# Reshaping a nanobody against a short chain dehydrogenase

The target is a short chain dehydrogenase from Sordariomycetes.

Target sequence: MASDKKVVLVTGGNTGLGLEVVKALYASSLPYQIIIGCRTVAKGESAIASLTHQILESTSQLSTVQLDTSQDSSIETAVQDIESRFGRLDVLVNNAGGLHALLPER

Starting nanobody, numbered sequentially along the chain: QVQLVESGGGSVQAGGSLRLSCAASGVLSGIFRMGWFRQAPGKQREFVAAIDVSDGTTYYADSVKGRFTITRDNAKNTMYLQMDSLKPEDTAVYYCNAQKFSGRYSHYQYWGQGTQVTVSS

Folding the sequences together gives this model.
């Protein structure tokens, strides 16, 4: 097994409540692969730079995916891409449609 | 692709000293911070110390401040952790860490294999 790290996609994770979820995961003592879904990947880069400056003790990794939650196919494509790149998607935090998560445990 | 190789671990009596080294190789562009974490049996990996590549700013966990010193030799791509006044609580596997920004707006962390530090009372 290549990694014990849970893979979490947070839609709208570059701002607002989504960013607070990302920050809480990043600050956790558990290692996550956190994927910030946002319409503009440059805003994801800004969030990543800020989090890595603020939180030194993190063992988590951060990535951005372009994600337009107004398009059903964009979400499905992003999930497939994440599974291809990281081998799994464990949690989807759908901030754009409300705060809930599915936990596809392996 | 960043490879990190630690050395300098071993056994020492409480109050003693050890110096850990970490040699970095591979694609090193984009590394912005290097550091040390440690993991004792049955515990989660925890932060020990870090150093920013650009300006040499150092950071320490409260539990090691004043006893541990992190330094980096840019010419050799090697980082060091001087550990003084060691306590049994410092017993752990110590991991070298490098943090890198890469294209596609990604933040990656790379880890060495770990080196055992054992401090006996």
């Amino acid at each position: 097994m290549a990694s014990d790290k849970k893979v979490v996609l947070v839609t709208g994770g570059n701002t607002g409540l989504g960013l607070e979820v990302v920050k809480a995961l990043y600050a956790s003592s558990l290692p996550y692969q956190i994927i910030i879904g946002c319409r503009t990947v440059a805003k994801g880069e800004s969030a990543i730079a800020s989090l890595t400056h603020q939180i030194l003790e993190s063992t988590s990794q951060l990535s951005t995916v372009q994600l337009d939650t107004s398009q059903d196919s964009s979400i499905e494509t992003a999930v497939q891409d994440i599974e291809s790149r990281f081998g799994r998607l464990d949690v989807l935090v759908n901030n754009a449609g409300g705060l809930h998560a599915l936990l596809p445990e392996r | 692709q960043v490879q990190l190789v630690e050395s300098g671990g071993g056994s020492v009596q409480a109050g003693g000293s050890l110096r850990l080294s970490c040699a970095a190789s591979g694609v090193l562009s984009g590394i912005f911070r290097m550091g040390w974490f440690r993991q004792a049996p049955g515990k989660q990996r925890e932060f020990v110390a870090a150093i920013d590549v650009s300006d040499g700013t150092t950071y320490y966990a409260d539990s090691v401040k004043g006893r541990f010193t992190i330094t980096r030799d840019n010419a050799k791509n090697t980082m060091y952790l001087q550990m003084d006044s060691l306590k049994p609580e410092d017993t752990a596997v110590y991991y070298c860490n490098a943090q890198k920004f890469s294209g596609r707006y990604s933040h990656y962390q790379y880890w060495g294999q770990g080196t055992q530090v054992t401090v006996s009372s």

Every structure and binding outcome here is a computed prediction, with nothing measured in an assay.

## 1. Y105L+Y108R+Q109K

Q: In the binder's CDR3, Y105 touches target V41 and E45 and pairs backbones with T64, Y108 rests on target Q61, and Q109 grips the target's S58–Q61 stretch. What do leucine and two positive charges do?

A: The variant comes out far behind the start in the prediction, with no reliable pose. Losing Q109's hydrogen bonds may contribute.

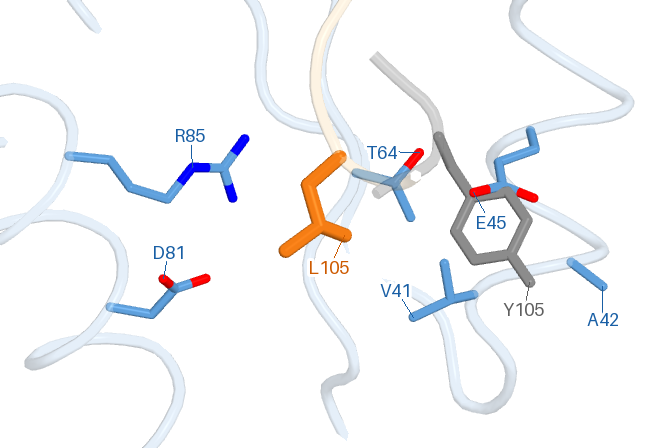
Y105L, with the old side chain gray, the new one orange, and target residues including V41, E45 and T64 blue. Throughout, dashed lines are the polar contacts of just the one model drawn; a bond that most other predictions lack is treated as absent in the text.

## 2. F101Y+R104S+H107Q

Q: Binder F101 lies on target helix residues I48 and T52, and R104 sits near target R85. H107 touches target Y26, T52 and L62, pairing backbones with L62. Do neutral, polar replacements suit these CDR3 sites?

A: They are predicted to improve binding, and this becomes the current lead. Y101 hydrogen-bonds to target T52, Q107 adds a bond to the target's L62 backbone, and S104 removes a like-charge pairing. Any of these could help.

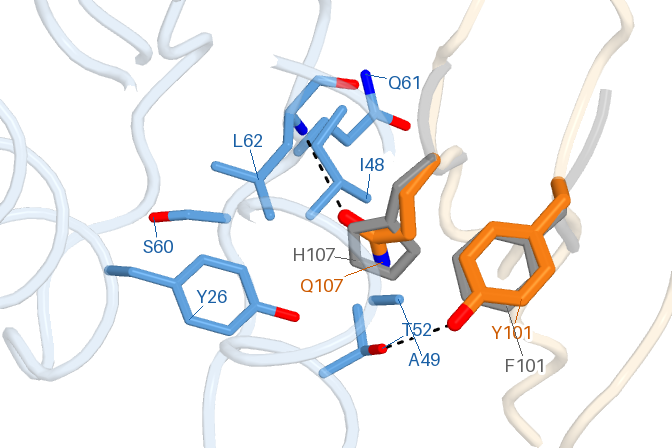
H107Q and F101Y near target Y26, I48, T52 and L62.

## 3. Y105L+S106T+Q107H

Q: Binder Y105 covers target V41 and E45, and it, S106 and Q107 hydrogen-bond to target strand residues T64, S63 and L62 respectively. What if all three change?

A: The design falls behind the current lead in the prediction. T106 bonds to target R85 instead of S63, L105 loses the T64 bonds, and H107 lacks glutamine's extra bond to L62. A looser hold on the strand is the likely cost.

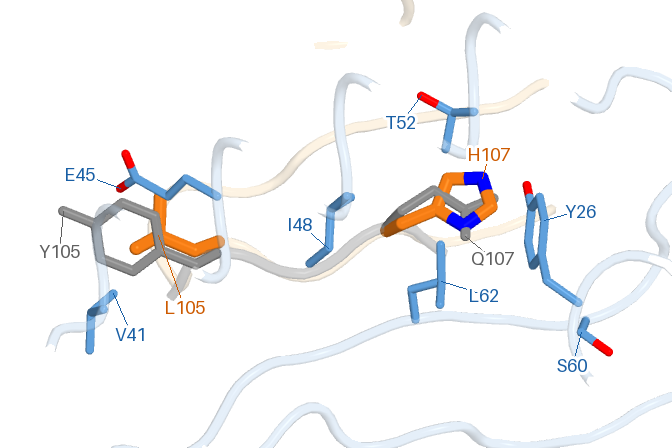
Q107H and Y105L beside target Y26, V41, E45 and L62.

## 4. Y105L+Q107H+Q109N

Q: Binder Y105 and Q107 pair with target T64 and L62, while Q109 reaches the backbone of target S58 and S60. How do leucine and histidine fare alongside a shorter amide?

A: They are predicted to impair binding severely, and no dependable pose emerges. Asparagine may fit the target loop poorly, though its effect is not isolated.

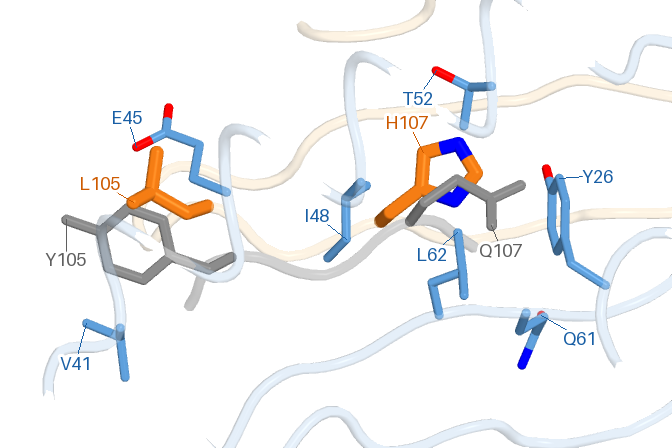
Q107H and Y105L laid onto the earlier pose, near target Y26, V41, E45 and L62.

## 5. Y101S+Y105D+Q107Y

Q: Binder Y101 and Y105 cover the target helix at I48 and V41, and Q107 bonds to target L62. What follows from removing two rings and adding one?

A: The variant lands far behind in the prediction, and the binder shifts. S101 now meets target R85, D105 target S3, and Y107 target Q61 and F86. Binder F32 leaves target T52, suggesting a weakened hold on the helix.

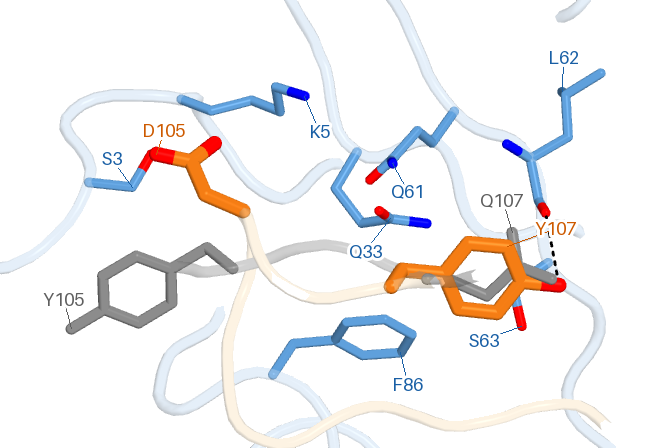
Q107Y and Y105D near target S3, Q61 and F86, with the old binder laid onto the new pose.

## 6. S104W+S106D+Q107V

Q: Binder S104 grazes target T64, S106 bonds to target S63, and Q107 bonds to target L62. How do tryptophan, aspartate and valine compare?

A: They come out far behind in the prediction. Yet W104 rests on target E45 and D106 forms a salt bridge with target R85. V107 keeps the backbone pairing, but its side chain cannot hydrogen-bond, which may outweigh those gains.

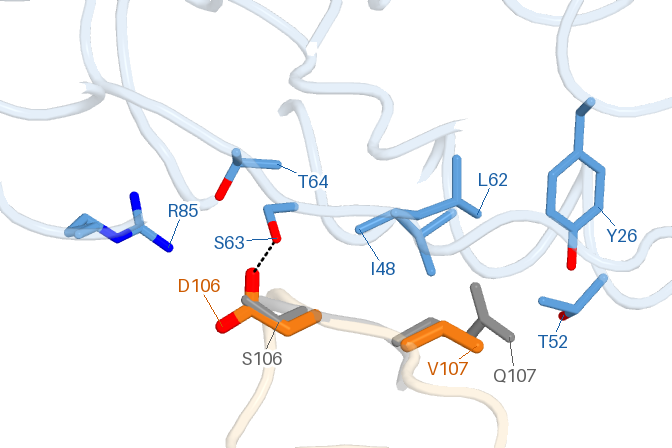
Q107V and S106D among target T52, L62, S63 and R85.

## 7. R33K+S106T+Q109P

Q: Binder R33, in CDR1, bonds to the backbone of target T52 and touches L56. S106 bonds to target S63, and Q109's backbone to target Q61. What do these swaps bring?

A: Binding is predicted to be greatly impaired, with no trustworthy pose. Proline lacks a backbone NH and restricts the chain, so it plausibly disrupts the contact with Q61.

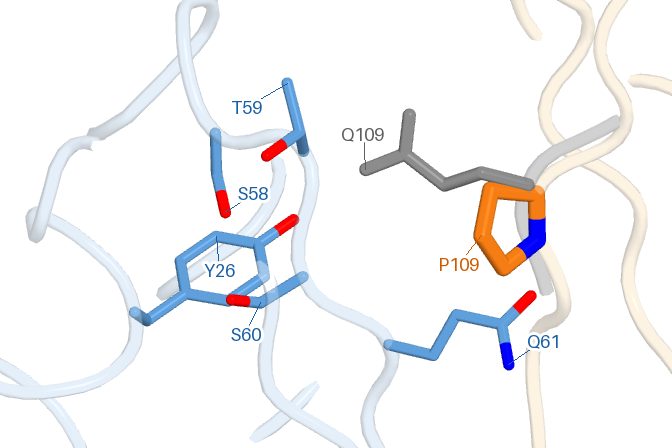
Q109P laid onto the earlier pose, beside target S58, T59, S60 and Q61.

## 8. Y59G+Y105D+Q109I

Q: Binder Y59, in CDR2, leans on target L56, Y105 covers target V41 and E45, and Q109 bonds to the target loop. What happens without these side chains?

A: The variant draws about level in the prediction, so the current lead stays. G59 only brushes L56, D105 keeps its backbone pairing despite facing negative E45, and I109 lies along target T59–Q61. New contacts, including binder R33's bond to target I55, may offset the losses.

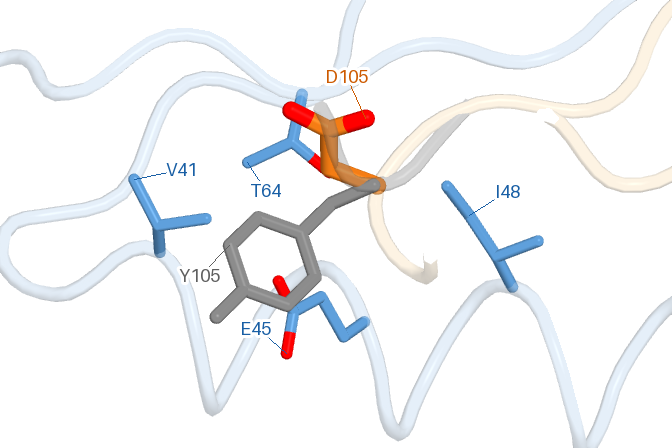
Y105D next to target V41, E45, I48 and T64.

## 9. Y105L+S106V+Q107H

Q: Binder Y105, S106 and Q107 run along target T64, S63 and L62. Does a less polar stretch suit that strand?

A: This one is predicted to impair binding. L105 keeps the T64 pairing, but V106 cannot bond to S63 through its side chain, and H107 gives up the extra L62 bond. Binder Y108 also leaves target Q61. The missing hydrogen bonds may be responsible.

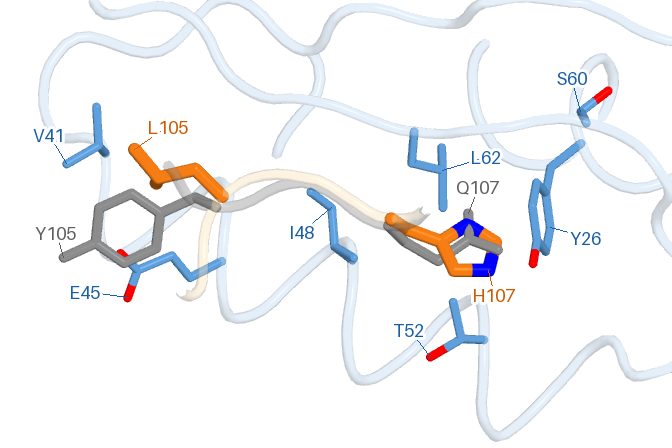
Y105L and Q107H against target Y26, V41, E45 and L62.

## 10. Y59L+Y101L+Y105N

Q: These binder tyrosines touch target L56, I48 and V41 respectively, and Y101 also bonds to target T52. Can smaller residues stand in?

A: The prediction puts them far behind, without a credible pose. Leucine cannot supply Y101's hydrogen bond, which is one possible cause.

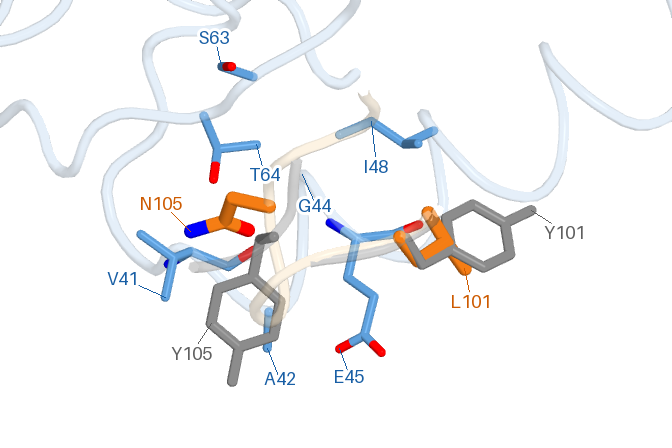
Y105N and Y101L laid onto the earlier pose, near target V41, E45, I48 and T64.

## 11. Y59T+Y101F+Y105D

Q: The same tyrosines meet the target at L56, at I48 and T52, and at V41 and E45. What if only position 101 keeps a ring?

A: The swaps are predicted to impair binding sharply, leaving the pose uncertain. The starting design accommodates F101 and variant 8 tolerates D105, so the combination or T59 may be responsible. The contacts do not settle it.

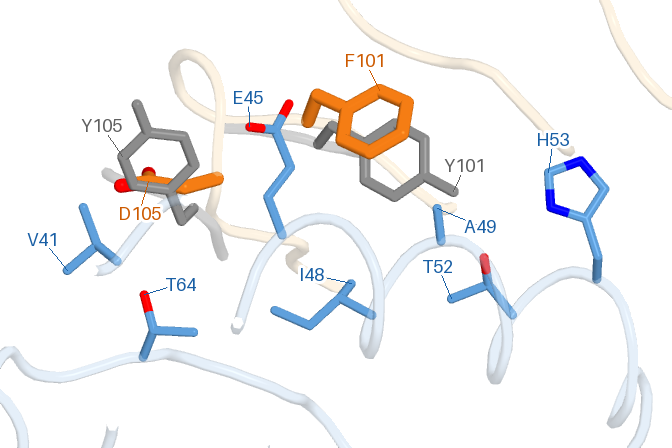
Y105D and Y101F laid onto the earlier pose, by target V41, E45, I48 and T52.

## 12. Y101V+Y105H+S106T

Q: Binder Y101 touches target I48 and T52, Y105 target V41 and E45, and S106 target S63. Where do valine, histidine and threonine leave the design?

A: It ends up behind in the prediction. H105 adds a hydrogen bond to E45 and T106 keeps the one to S63, but V101 has no lasting target contact. That lost helix contact seems the likeliest cause.

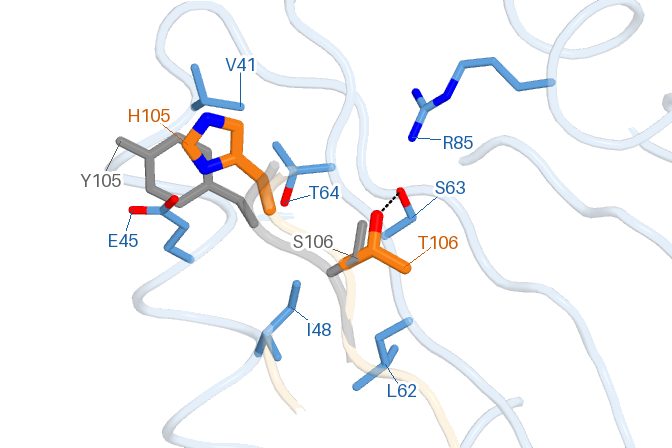
Y105H and S106T alongside target V41, E45, S63 and T64.

## 13. D52E+S106D+Y108S

Q: Binder D52, in CDR2, has no consistent target contact, S106 bonds to target S63, and Y108 rests on target Q61. What comes of two acidic swaps and one less ring?

A: The variant comes out ahead in the prediction and becomes the current lead. D106 keeps the S63 bond and adds a salt bridge to target R85, while Q107 gains a bond to target Y26. E52 stays clear and S108 skims Q61. The new bonds probably help, though variant 6 shows that the bridge guarantees nothing.

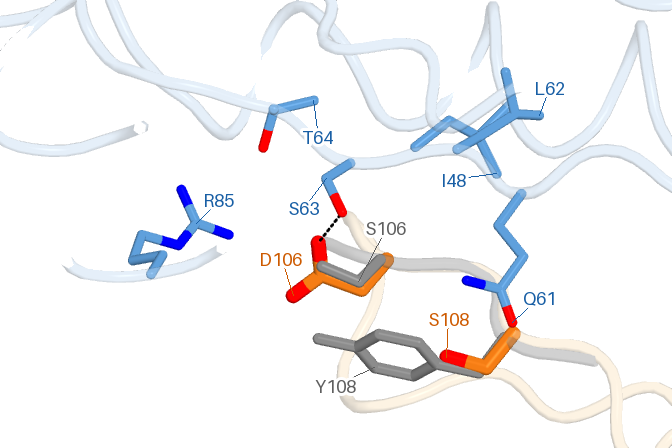
S106D and Y108S with target Q61, S63 and R85.

## 14. S102D+Y105G+D106V

Q: Binder S102 makes no stable target contact, Y105 lies on target V41 and T64, and D106 engages target S63 and R85. What if the ring goes and the charge moves to 102?

A: Binding is predicted to improve, and all three swaps join the current lead. G105 bonds through its backbone to target E45 and T64, V106 lightly touches target I48, L62 and S63, and D102 stays free. Binder Q107 now also presses against L62. Glycine's flexibility may let CDR3 settle better despite the lost salt bridge.

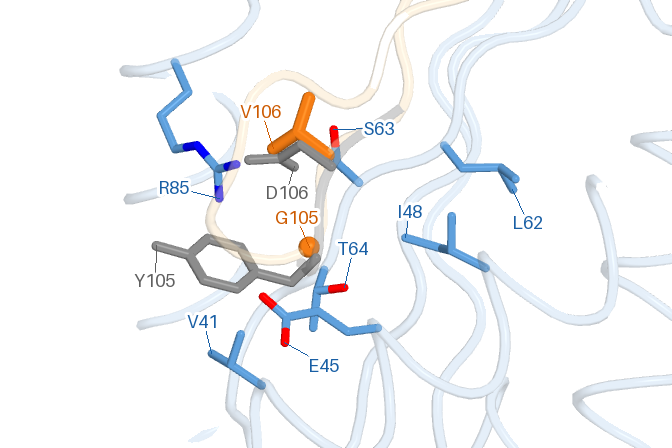
Y105G and D106V near target E45, I48, S63, T64 and R85.

## 15. G105L+V106T+Q107H

Q: Binder G105 bonds to target E45 and T64, V106 brushes the target strand, and Q107 bonds to target Y26 and L62. How does added bulk fare?

A: It comes out behind in the prediction. L105 gains contact with target V41 but drops the backbone bond to E45, T106 makes only glancing contacts, and H107 touches Y26 without bonding. Added packing apparently fails to repay those bonds, even with binder S104 now bonding to E45.

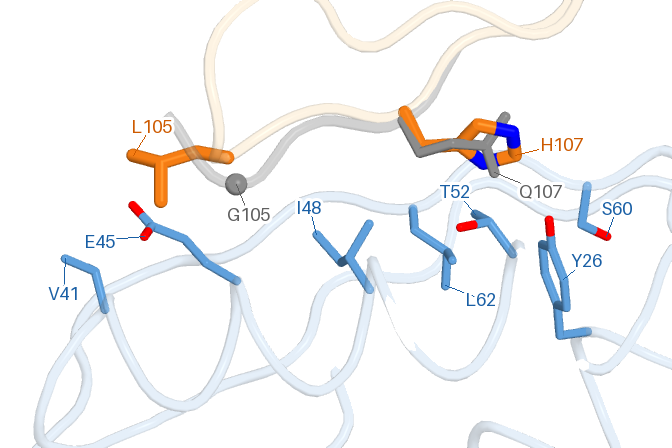
Q107H and G105L beside target Y26, V41, E45 and T52.

## 16. Y59L+Y101R+V106Y

Q: Binder Y59 rests on target L56, Y101 meets target I48 and T52, and V106 also grazes I48. Do leucine, arginine and tyrosine fit?

A: They are predicted to impair binding heavily, and the binder finds no convincing placement. A charge and a new ring near hydrophobic I48 may be hard to accommodate.

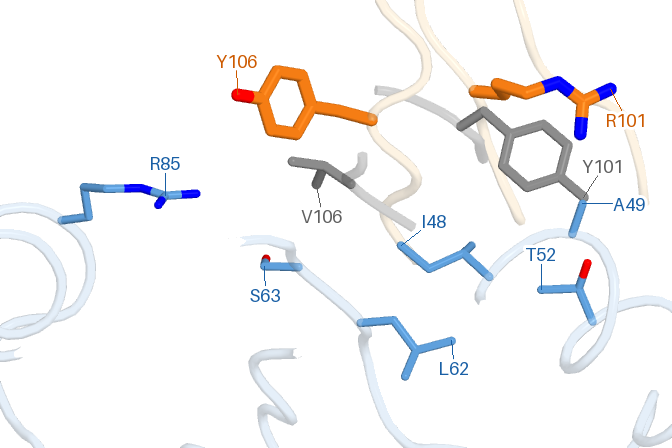
V106Y and Y101R laid onto the earlier pose, near target I48, T52, L62 and S63.

## 17. Y59E+Y101I+G105S

Q: Binder Y59 and Y101 cover target L56 and I48, while G105's backbone bonds to target E45 and T64. What do an acid, a branched chain and a serine change?

A: The design drops far behind in the prediction, its pose unresolved. Glutamate may suit L56 poorly, and isoleucine cannot reproduce Y101's bond to target T52.

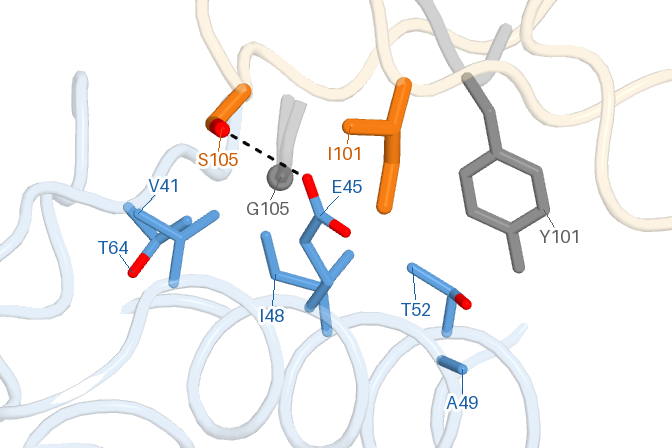
G105S and Y101I with target E45, I48, T52 and T64.

## 18. Q99S+Y101L+V106I

Q: Binder Q99 bonds to the backbone of target L56, Y101 bonds to target T52, and V106 skims target I48. Can serine and two aliphatic residues take over?

A: This variant is far behind in the prediction, again without a reliable pose. Serine may be too short to reach L56, and leucine lacks tyrosine's hydroxyl.

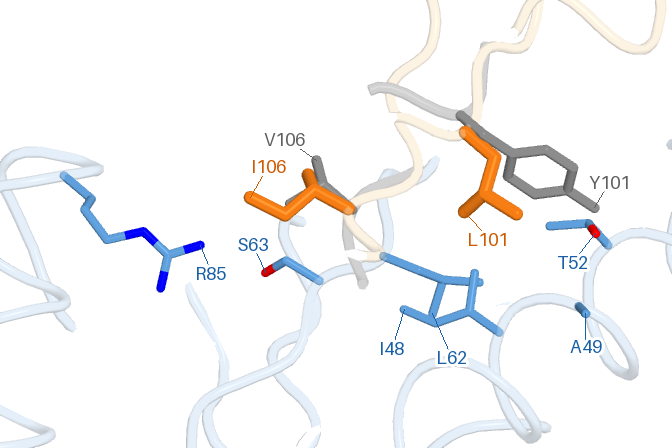
V106I and Y101L laid onto the earlier pose, by target I48, T52, L62 and S63.

## The final design

Variant 14 is the best overall, far ahead of the start in the prediction and with a confidently modelled interface. It carries D52E+F101Y+S102D+R104S+Y105G+S106V+H107Q+Y108S.

Final sequence: QVQLVESGGGSVQAGGSLRLSCAASGVLSGIFRMGWFRQAPGKQREFVAAIEVSDGTTYYADSVKGRFTITRDNAKNTMYLQMDSLKPEDTAVYYCNAQKYDGSGVQSQYWGQGTQVTVSS

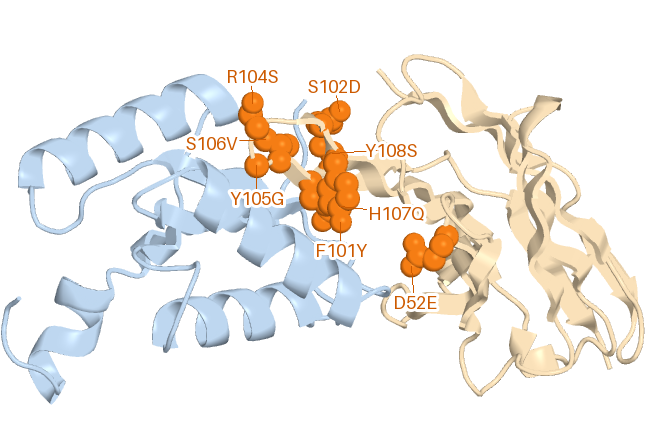
The final complex, with the target pale blue, the binder pale orange, and side chains that differ from the start as orange spheres.

## What this target wants

The predictions favor a CDR3 whose backbone follows the target strand, with binder positions 105, 107 and 109 bonding to target T64, L62 and Q61. Because swaps always come in threes, individual preferences remain inferences.

The clearest preferences are tyrosine at binder 101, covering target I48 and bonding to T52, and glutamine at 107, bonding to target Y26 while touching I48, T52 and L62. Every variant replacing either falls behind. Glutamine at 109 suits the target's S58–S60 loop, although isoleucine is tolerated once. Around this core, binder F32 and R33 hold target T52, while F37, F47, Y59, Q99 and W111 line the target's L56–T59 loop, mostly with aromatic rings.

Rings are dispensable at binder 105 and 108, where glycine and serine serve, and 106 accepts aspartate or valine in suitable company. The predictions disfavor combinations that replace Y101 or Q107, or that put proline, lysine or asparagine at 109, even when new contacts appear elsewhere.